# Mutating an antibody Fv against Sphingobacterium MerR

The antibody covered a mostly helical surface of MerR, a DNA-binding protein from Sphingobacterium. Leucines and tyrosines lay there among arginines and acidic residues, and the site extended into an adjoining loop.

Target sequence: MMETTKIKVIDFCHSRKVEASFIQILRDSELIHITVEQNVEYVDEDELRNLERFAALYYDLDVNPQGIEVAHHLLQKVERLQEELRLLQAKMRSLEQG

Starting Fv: VH: QVQLVQSGAEVKKPGASVKVSCKASGYDISSYAMHWVRQAPGQGLEWMGWILDILGLLNYAQKVQGRVTMTADTSTSTAYMDLRSLRSDDTAVYYCARIQKREDDSVWGQGTTVTVSS VL: DIVMTQTPLSLSVTPGQPASISCKSSQSLLDSNGKNKLYWYLQKPGQPPQLLIYEASNRYSGVPDRFSGSGSGTDFTLKISRVEAEDVGIYYCMQSLSLKVTFGQGTKVEIK

Predicted complex (target, then binder):
Amino acid sequence: MMETTKIKVIDFCHSRKVEASFIQILRDSELIHITVEQNVEYVDEDELRNLERFAALYYDLDVNPQGIEVAHHLLQKVERLQEELRLLQAKMRSLEQG
Amino acid sequence: QVQLVQSGAEVKKPGASVKVSCKASGYDISSYAMHWVRQAPGQGLEWMGWILDILGLLNYAQKVQGRVTMTADTSTSTAYMDLRSLRSDDTAVYYCARIQKREDDSVWGQGTTVTVSS
Amino acid sequence: DIVMTQTPLSLSVTPGQPASISCKSSQSLLDSNGKNKLYWYLQKPGQPPQLLIYEASNRYSGVPDRFSGSGSGTDFTLKISRVEAEDVGIYYCMQSLSLKVTFGQGTKVEIK
Repeated sequence: MMETTKIKVIDFCHSRKVEASFIQILRDSELIHITVEQNVEYVDEDELRNLERFAALYYDLDVNPQGIEVAHHLLQKVERLQEELRLLQAKMRSLEQG
Repeated sequence: QVQLVQSGAEVKKPGASVKVSCKASGYDISSYAMHWVRQAPGQGLEWMGWILDILGLLNYAQKVQGRVTMTADTSTSTAYMDLRSLRSDDTAVYYCARIQKREDDSVWGQGTTVTVSS
Repeated sequence: DIVMTQTPLSLSVTPGQPASISCKSSQSLLDSNGKNKLYWYLQKPGQPPQLLIYEASNRYSGVPDRFSGSGSGTDFTLKISRVEAEDVGIYYCMQSLSLKVTFGQGTKVEIK
């Protein structure tokens, strides 16, 4: 089931001081998905954390768009492995007690 | 309006630790790098490191690696720099700063004097 | 670490006269986008540092146009066309090409 909560792109850019050209770079690299409703651009709320991470990489650490794409994929892999570890640890605790 | 307000002056003995706080207002401290820079009396600026909470990343200057811990508490909007095993050459004014590499935005705290003497 | 070397370390200037400060880096500060990651700060007596010039040549908001930065690669210059009493302090160059930031030694500017 897809989430329907959406955030206006312009509101994010004002809040974080992000250039429109950077948003276009992220869209062109398929790092974010933008939908248009009545000529207004939106992103899903669940992409907001990634947008903040991409902005930090770009504006605070000066990572170029190619580096952001690599970093994004590596972060996703790390998060997946961390979740798998959490689940395994929970299963091990259950087996020890049960 | 973005502001950084630091804790007050500290006097410590060699071997002790100091924890300097930096309270931010006007922005979300988790989303921007926070730098720490120190300045010994009569000397230049020495970068100590940065923390970038949203990425879970830290970067410390080699000279203080192993003795420094930088943290951020988003619930209180406060960053901390904890320097351990103090020596007399750690006597300095310690600054927190929000420095962005691609923007013209640079905000500094007022500085915290730390004196290490026996 | 990228070493930043400033010259002179001290400068005494008659009011209204120009001043020039050099900063040399141990390696090129030009990034892959053609931007020089070199910054100039002024620390007035008793104050924290304040940004003057970003990316070698751009004046920070509110900085008078008598301040100008130039240079590329490893050699950079800050110029003050007409030094005023309020310009007294210590000037630092800073590089941020590396994730580990470094500063020059500082140049103290005084009025004689």

All structures and binding outcomes here were predicted by a computer model, and none was measured. Residues are numbered sequentially along each chain, without an antibody numbering scheme. A script chose the mutations, and each variant was built on and compared with the baseline, the best design up to that point.

## Heavy-chain Ser30Gly

Ser30Gly, in CDR-H1, was predicted to be neutral and was not kept. Neither residue made steady contact with MerR, so the serine side chain probably contributed little.

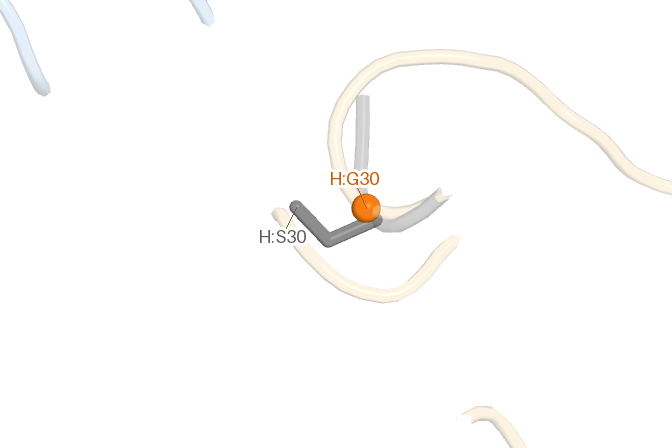
Heavy-chain Ser30Gly is shown with the old side chain gray and the new residue orange; target residues, blue in close-ups, were too distant to draw. Here and below, any dashes link polar atoms that lie close in one sampled model; only those that persist from model to model count as bonds in the text.

## Heavy-chain Ala33Val

Ala33Val, also in CDR-H1, came out ahead in the prediction and became the baseline. Like alanine, valine rested against target Asp60 and hydrogen-bonded to it through the backbone. Elsewhere, heavy-chain Ile54 reached target Arg49, heavy-chain Leu55 reached target Leu75, and heavy-chain Lys101 gained a salt bridge to target Asp62, although some other CDR-H3 contacts disappeared. The added bulk may have seated the neighbouring loops differently.

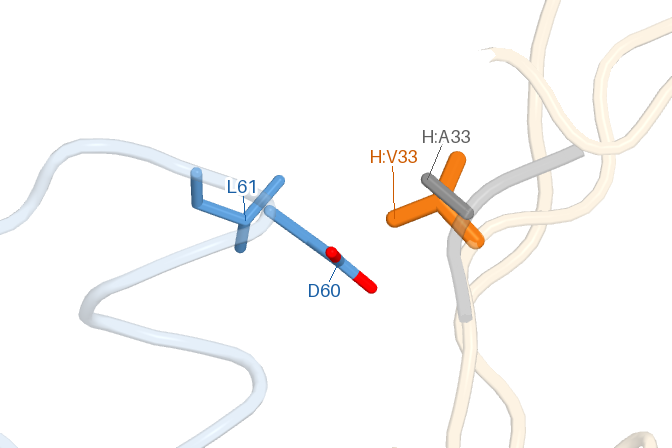
Heavy-chain Ala33Val is shown beside target Asp60 and Leu61.

## Heavy-chain Tyr32Gly and Leu52Asp, light-chain Leu99Gln

Together, Tyr32Gly, Leu52Asp and Leu99Gln were predicted to be strongly deleterious. In the baseline, heavy-chain Tyr32 lay against target Arg16, both leucines touched target Leu61, and heavy-chain Leu52 also met target Ala56. The variant could not be placed reliably, leaving its contacts unknown. Polar groups plausibly suited the nonpolar patch poorly, but no single mutation could be blamed.

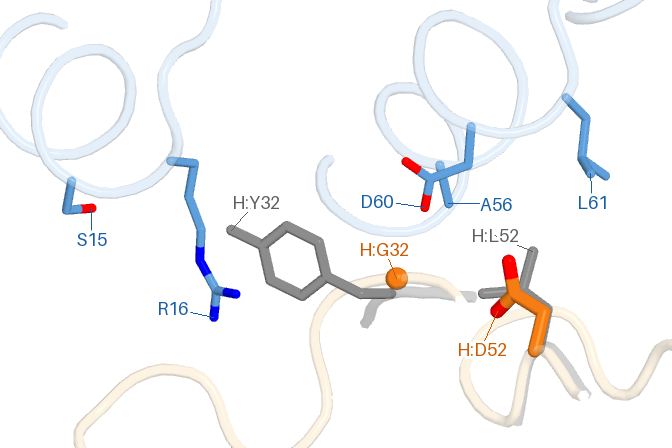
Heavy-chain Leu52Asp and Tyr32Gly appear with target Arg16, Ala56, Asp60 and Leu61.

## Heavy-chain Ser31Asn, Leu52Ile and Lys101Asn

The variant carrying Ser31Asn, Leu52Ile and Lys101Asn came out far behind in the prediction. Heavy-chain Asn31 touched target Glu52 without serine's hydrogen bond to it, and heavy-chain Ile52 kept target Ala56 but lost target Leu61. Heavy-chain Asn101, being uncharged, gave up the salt bridge to target Asp62. Any of these losses could have outweighed the new hydrogen bonds from CDR-H3.

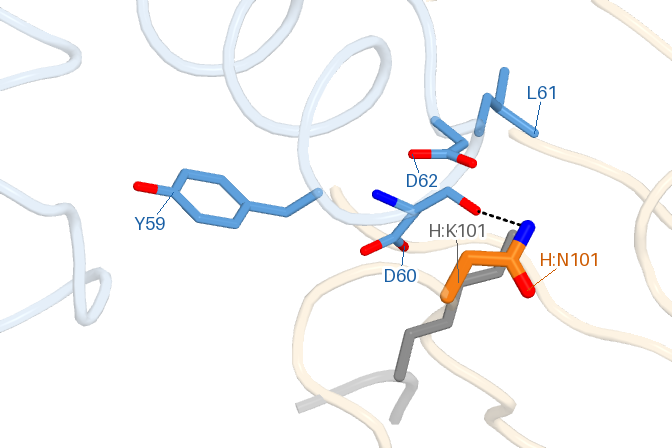
Heavy-chain Lys101Asn is drawn with target Tyr59, Asp60, Leu61 and Asp62.

## Heavy-chain Lys101Leu

Lys101Leu, in CDR-H3, was predicted to be deleterious. Lysine had paired with target Asp62 and hydrogen-bonded to the backbone of target Asp60, whereas leucine held no steady contact. In this background, nothing appeared to make up for removing the charged amine.

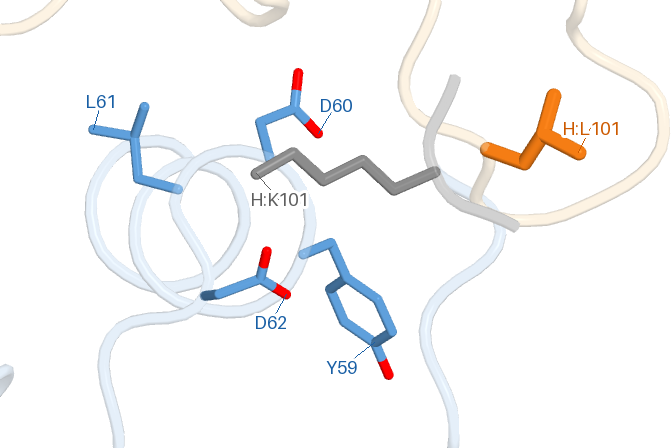
Heavy-chain Lys101Leu is shown near target Tyr59 through Asp62.

## Heavy-chain Lys101His

Lys101His also came out behind in the prediction. Histidine maintained none of lysine's contacts with target Asp60 and Asp62. Shorter and mostly uncharged, it was probably a poor partner for this acidic stretch.

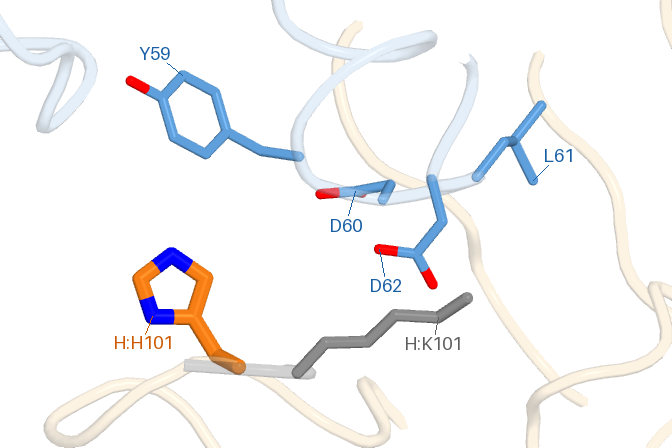
Heavy-chain Lys101His appears beside target Tyr59 through Asp62.

## Heavy-chain Tyr32Asn

The CDR-H1 mutation Tyr32Asn was predicted to be deleterious. Tyrosine had rested against target Arg16, while asparagine only grazed that residue and target Asp60. An aromatic ring offers arginine a broad face, which a small amide probably could not replace.

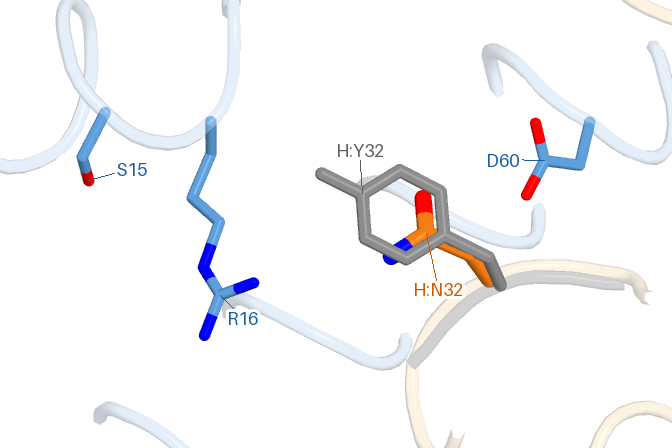
Heavy-chain Tyr32Asn is drawn with target Ser15, Arg16 and Asp60.

## Heavy-chain Tyr32Leu and Ile54Leu, light-chain Leu99Met

With Tyr32Leu, Ile54Leu and Leu99Met, the design fell far behind in the prediction. No dependable complex emerged, so contacts could not explain the result. In the baseline, heavy-chain Ile54 fitted against target Arg49, Glu52 and Arg53, while the other mutated positions met target Arg16 and Leu61. All the replacements were hydrophobic, suggesting that shape mattered at one or more of these sites.

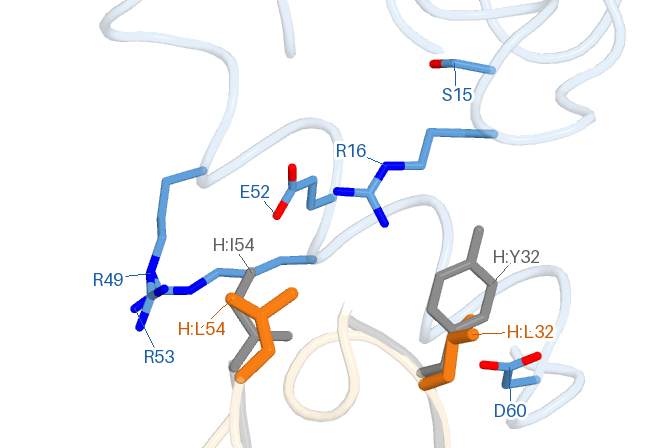
Heavy-chain Ile54Leu and Tyr32Leu appear with target Arg16, Arg49, Glu52 and Arg53.

## Heavy-chain Tyr32Trp, Arg102Val and Asp104Gln

Combining Tyr32Trp, Arg102Val and Asp104Gln was predicted to be deleterious. Tryptophan preserved the contact with target Arg16. Valine lost arginine's hydrogen bonds to the backbone of target Arg16 and Lys17 and scarcely reached target Tyr59, while glutamine only brushed target Lys17, where aspartate had packed. A looser CDR-H3 was a plausible cause, though the mutations were not separated.

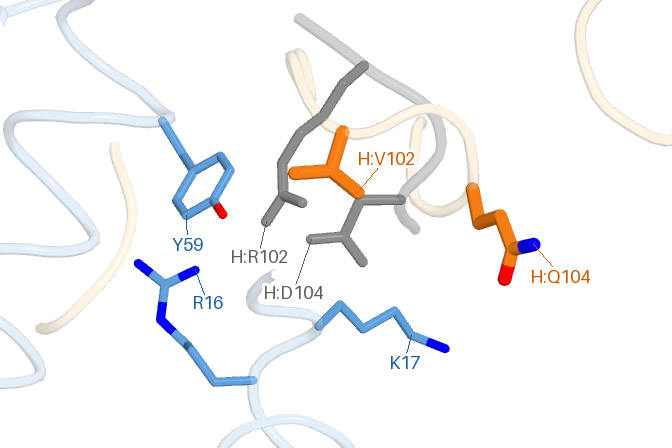
Heavy-chain Arg102Val and Asp104Gln are shown with target Arg16, Lys17 and Tyr59.

## Heavy-chain Val33Ala and Arg102Lys, light-chain Asp31Asn

Val33Ala, Arg102Lys and Asp31Asn together came out behind in the prediction. The restored alanine lacked valine's backbone hydrogen bond to target Asp60. Heavy-chain Lys102 still touched target Tyr59 but lost arginine's bonds to the target backbone. Light-chain Asn31 replaced a like-charge approach to target Asp62 with a hydrogen bond, yet light-chain Lys37 lost its salt bridge there. Undoing the earlier valine gain may have contributed.

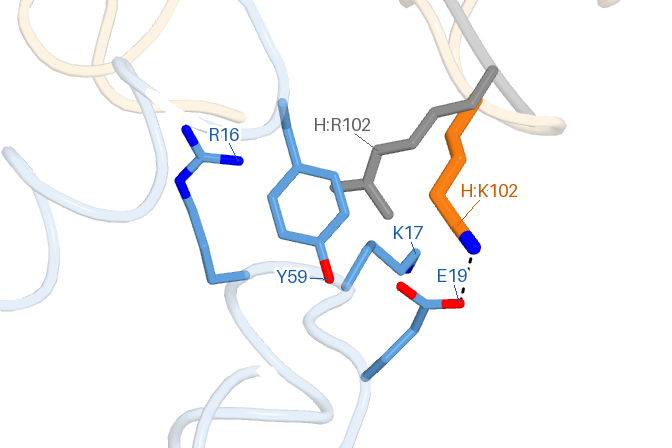
Heavy-chain Arg102Lys is drawn with target Arg16, Lys17, Glu19 and Tyr59.

## Heavy-chain Tyr32Ser

Tyr32Ser was predicted to be deleterious. Serine lost the packing against target Arg16 and made only glancing contact with target Asp60. As with asparagine, a small polar group seemed unable to stand in for the ring.

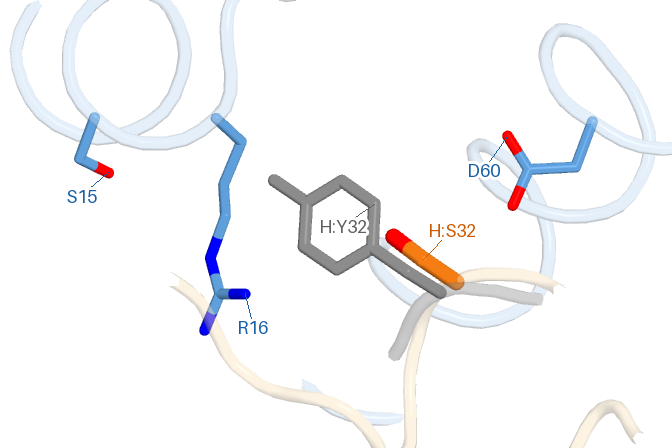
Heavy-chain Tyr32Ser appears with target Ser15, Arg16 and Asp60.

## Heavy-chain Val33Ile

In the prediction, Val33Ile came out behind. Isoleucine still touched target Asp60 but lost the backbone hydrogen bond, and heavy-chain Leu55 parted from target Leu75. Since valine had also outperformed alanine, the position appeared to prefer an intermediate size.

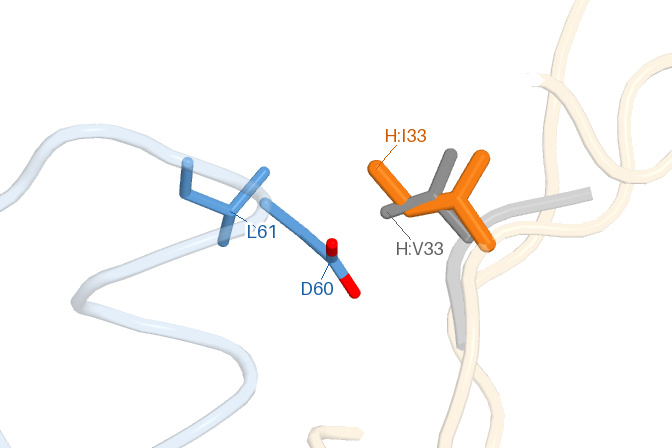
Heavy-chain Val33Ile is shown beside target Asp60 and Leu61.

## Heavy-chain Ser31Lys and Lys101Leu, light-chain Asn33Glu

The combination of Ser31Lys, Lys101Leu and Asn33Glu was predicted to be beneficial, and all three joined heavy-chain Val33 in the baseline. Heavy-chain Lys31 kept the backbone hydrogen bond to target Arg16 and formed a salt bridge with target Glu52, where serine had offered a hydrogen bond. Light-chain Glu33 just reached target Asn64, whereas asparagine had held no steady contact.

Heavy-chain Leu101 gave up the salt bridge to target Asp62, but this time it lay against target Asp60 and made backbone-to-backbone hydrogen bonds with target Tyr59 and Asp60. Heavy-chain Tyr32 and Gln100 also gained contacts with that aspartate. Because Lys101Leu alone had been deleterious, its companions probably either offset its cost or changed how the loop sat.

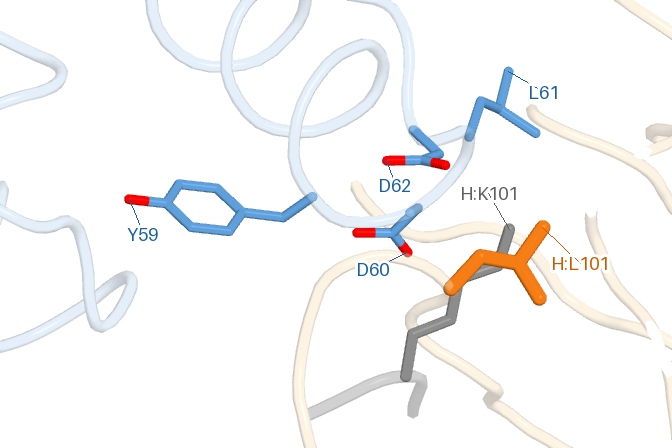
Heavy-chain Lys101Leu is drawn with target Tyr59, Asp60, Leu61 and Asp62.

## Heavy-chain Ser106Asn

Ser106Asn, in CDR-H3, came out behind the new baseline in the prediction. Neither residue touched MerR steadily, but heavy-chain Tyr32, Gln100 and Leu101 each lost an interaction with target Asp60. This suggested an indirect effect through loop shape.

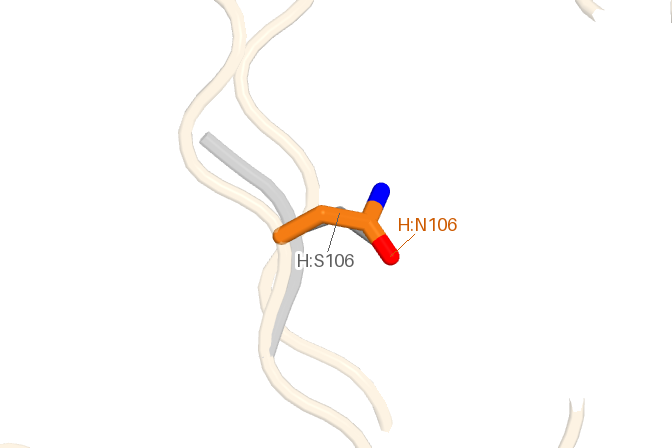
Heavy-chain Ser106Asn is shown with no target residue near enough to draw.

## Light-chain Leu38Val

Leu38Val, in CDR-L1, was predicted to be neutral and was not carried forward. Neither side chain made lasting contact with MerR. Heavy-chain Ile54 lost touch with target Arg49, apparently at little cost.

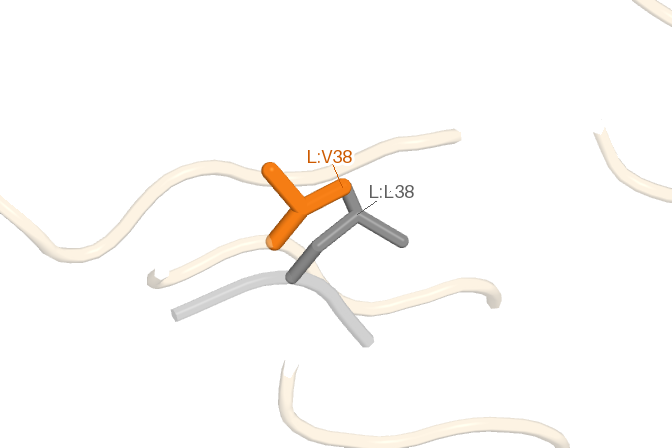
Light-chain Leu38Val appears without target residues, none being close enough.

## Heavy-chain Gln100Arg, light-chain Asp31Asn and Ser96Gly

The variant with Gln100Arg, Asp31Asn and Ser96Gly came out about level in the prediction, leaving the baseline unchanged. Heavy-chain Arg100 exchanged glutamine's hydrogen bond to target Asp60 for a salt bridge, but approached the positive target Arg16. Light-chain Asn31 hydrogen-bonded to target Asp62 and removed a like-charge pairing, while light-chain Glu33 entered a new one with the same aspartate. Light-chain position 96 had no steady contact before or after. Gains and repulsions may have cancelled.

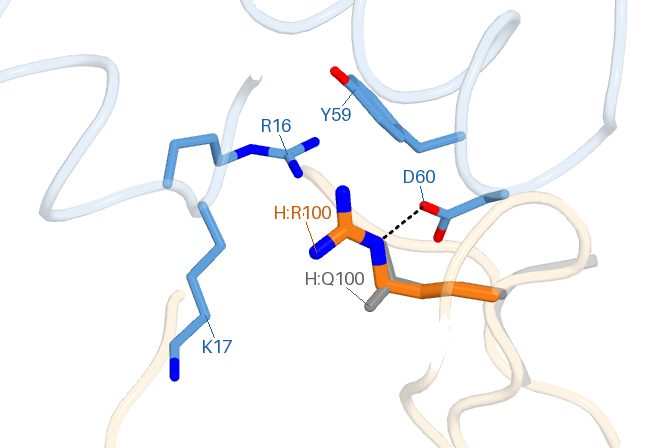
Heavy-chain Gln100Arg is shown with target Arg16, Lys17, Tyr59 and Asp60.

## The resulting design

The best design carried heavy-chain Ser31Lys, Ala33Val and Lys101Leu with light-chain Asn33Glu. It came out far ahead of the starting Fv in the prediction, and its interface was modelled with moderate confidence.

Final Fv: VH: QVQLVQSGAEVKKPGASVKVSCKASGYDISKYVMHWVRQAPGQGLEWMGWILDILGLLNYAQKVQGRVTMTADTSTSTAYMDLRSLRSDDTAVYYCARIQLREDDSVWGQGTTVTVSS VL: DIVMTQTPLSLSVTPGQPASISCKSSQSLLDSEGKNKLYWYLQKPGQPPQLLIYEASNRYSGVPDRFSGSGSGTDFTLKISRVEAEDVGIYYCMQSLSLKVTFGQGTKVEIK

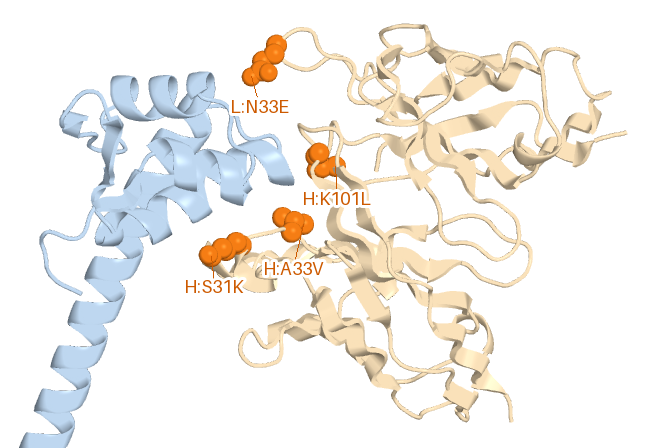
The whole complex is shown with MerR pale blue, the Fv pale orange and the mutated side chains as orange spheres.

## What the predictions favored

The favored interface centred on target Tyr59 through Asp62. Heavy-chain Tyr32, Val33, Gln100 and Leu101 surrounded target Asp60 with packing and hydrogen bonds. The clearest preferences were for valine at heavy-chain position 33, over both alanine and isoleucine, and for tyrosine over small polar residues at heavy-chain position 32, beside target Arg16.

Other preferences rested on modelled contacts and combined mutations. Hydrophobic heavy-chain Trp50, Leu52, Ile54 and Leu55, with light-chain Leu99, covered the target helix leading to Leu61. Positive side chains met the acidic flanks: heavy-chain Lys31 at target Glu52, and heavy-chain Arg102 and light-chain Lys37 at target Asp62.

The predictions argued against combinations that reshaped the hydrophobic patch, made it polar or replaced heavy-chain Arg102. They also disfavored exchanging heavy-chain Lys101 for leucine or histidine in isolation, and asparagine at heavy-chain position 106, even though that position made no steady contact with MerR.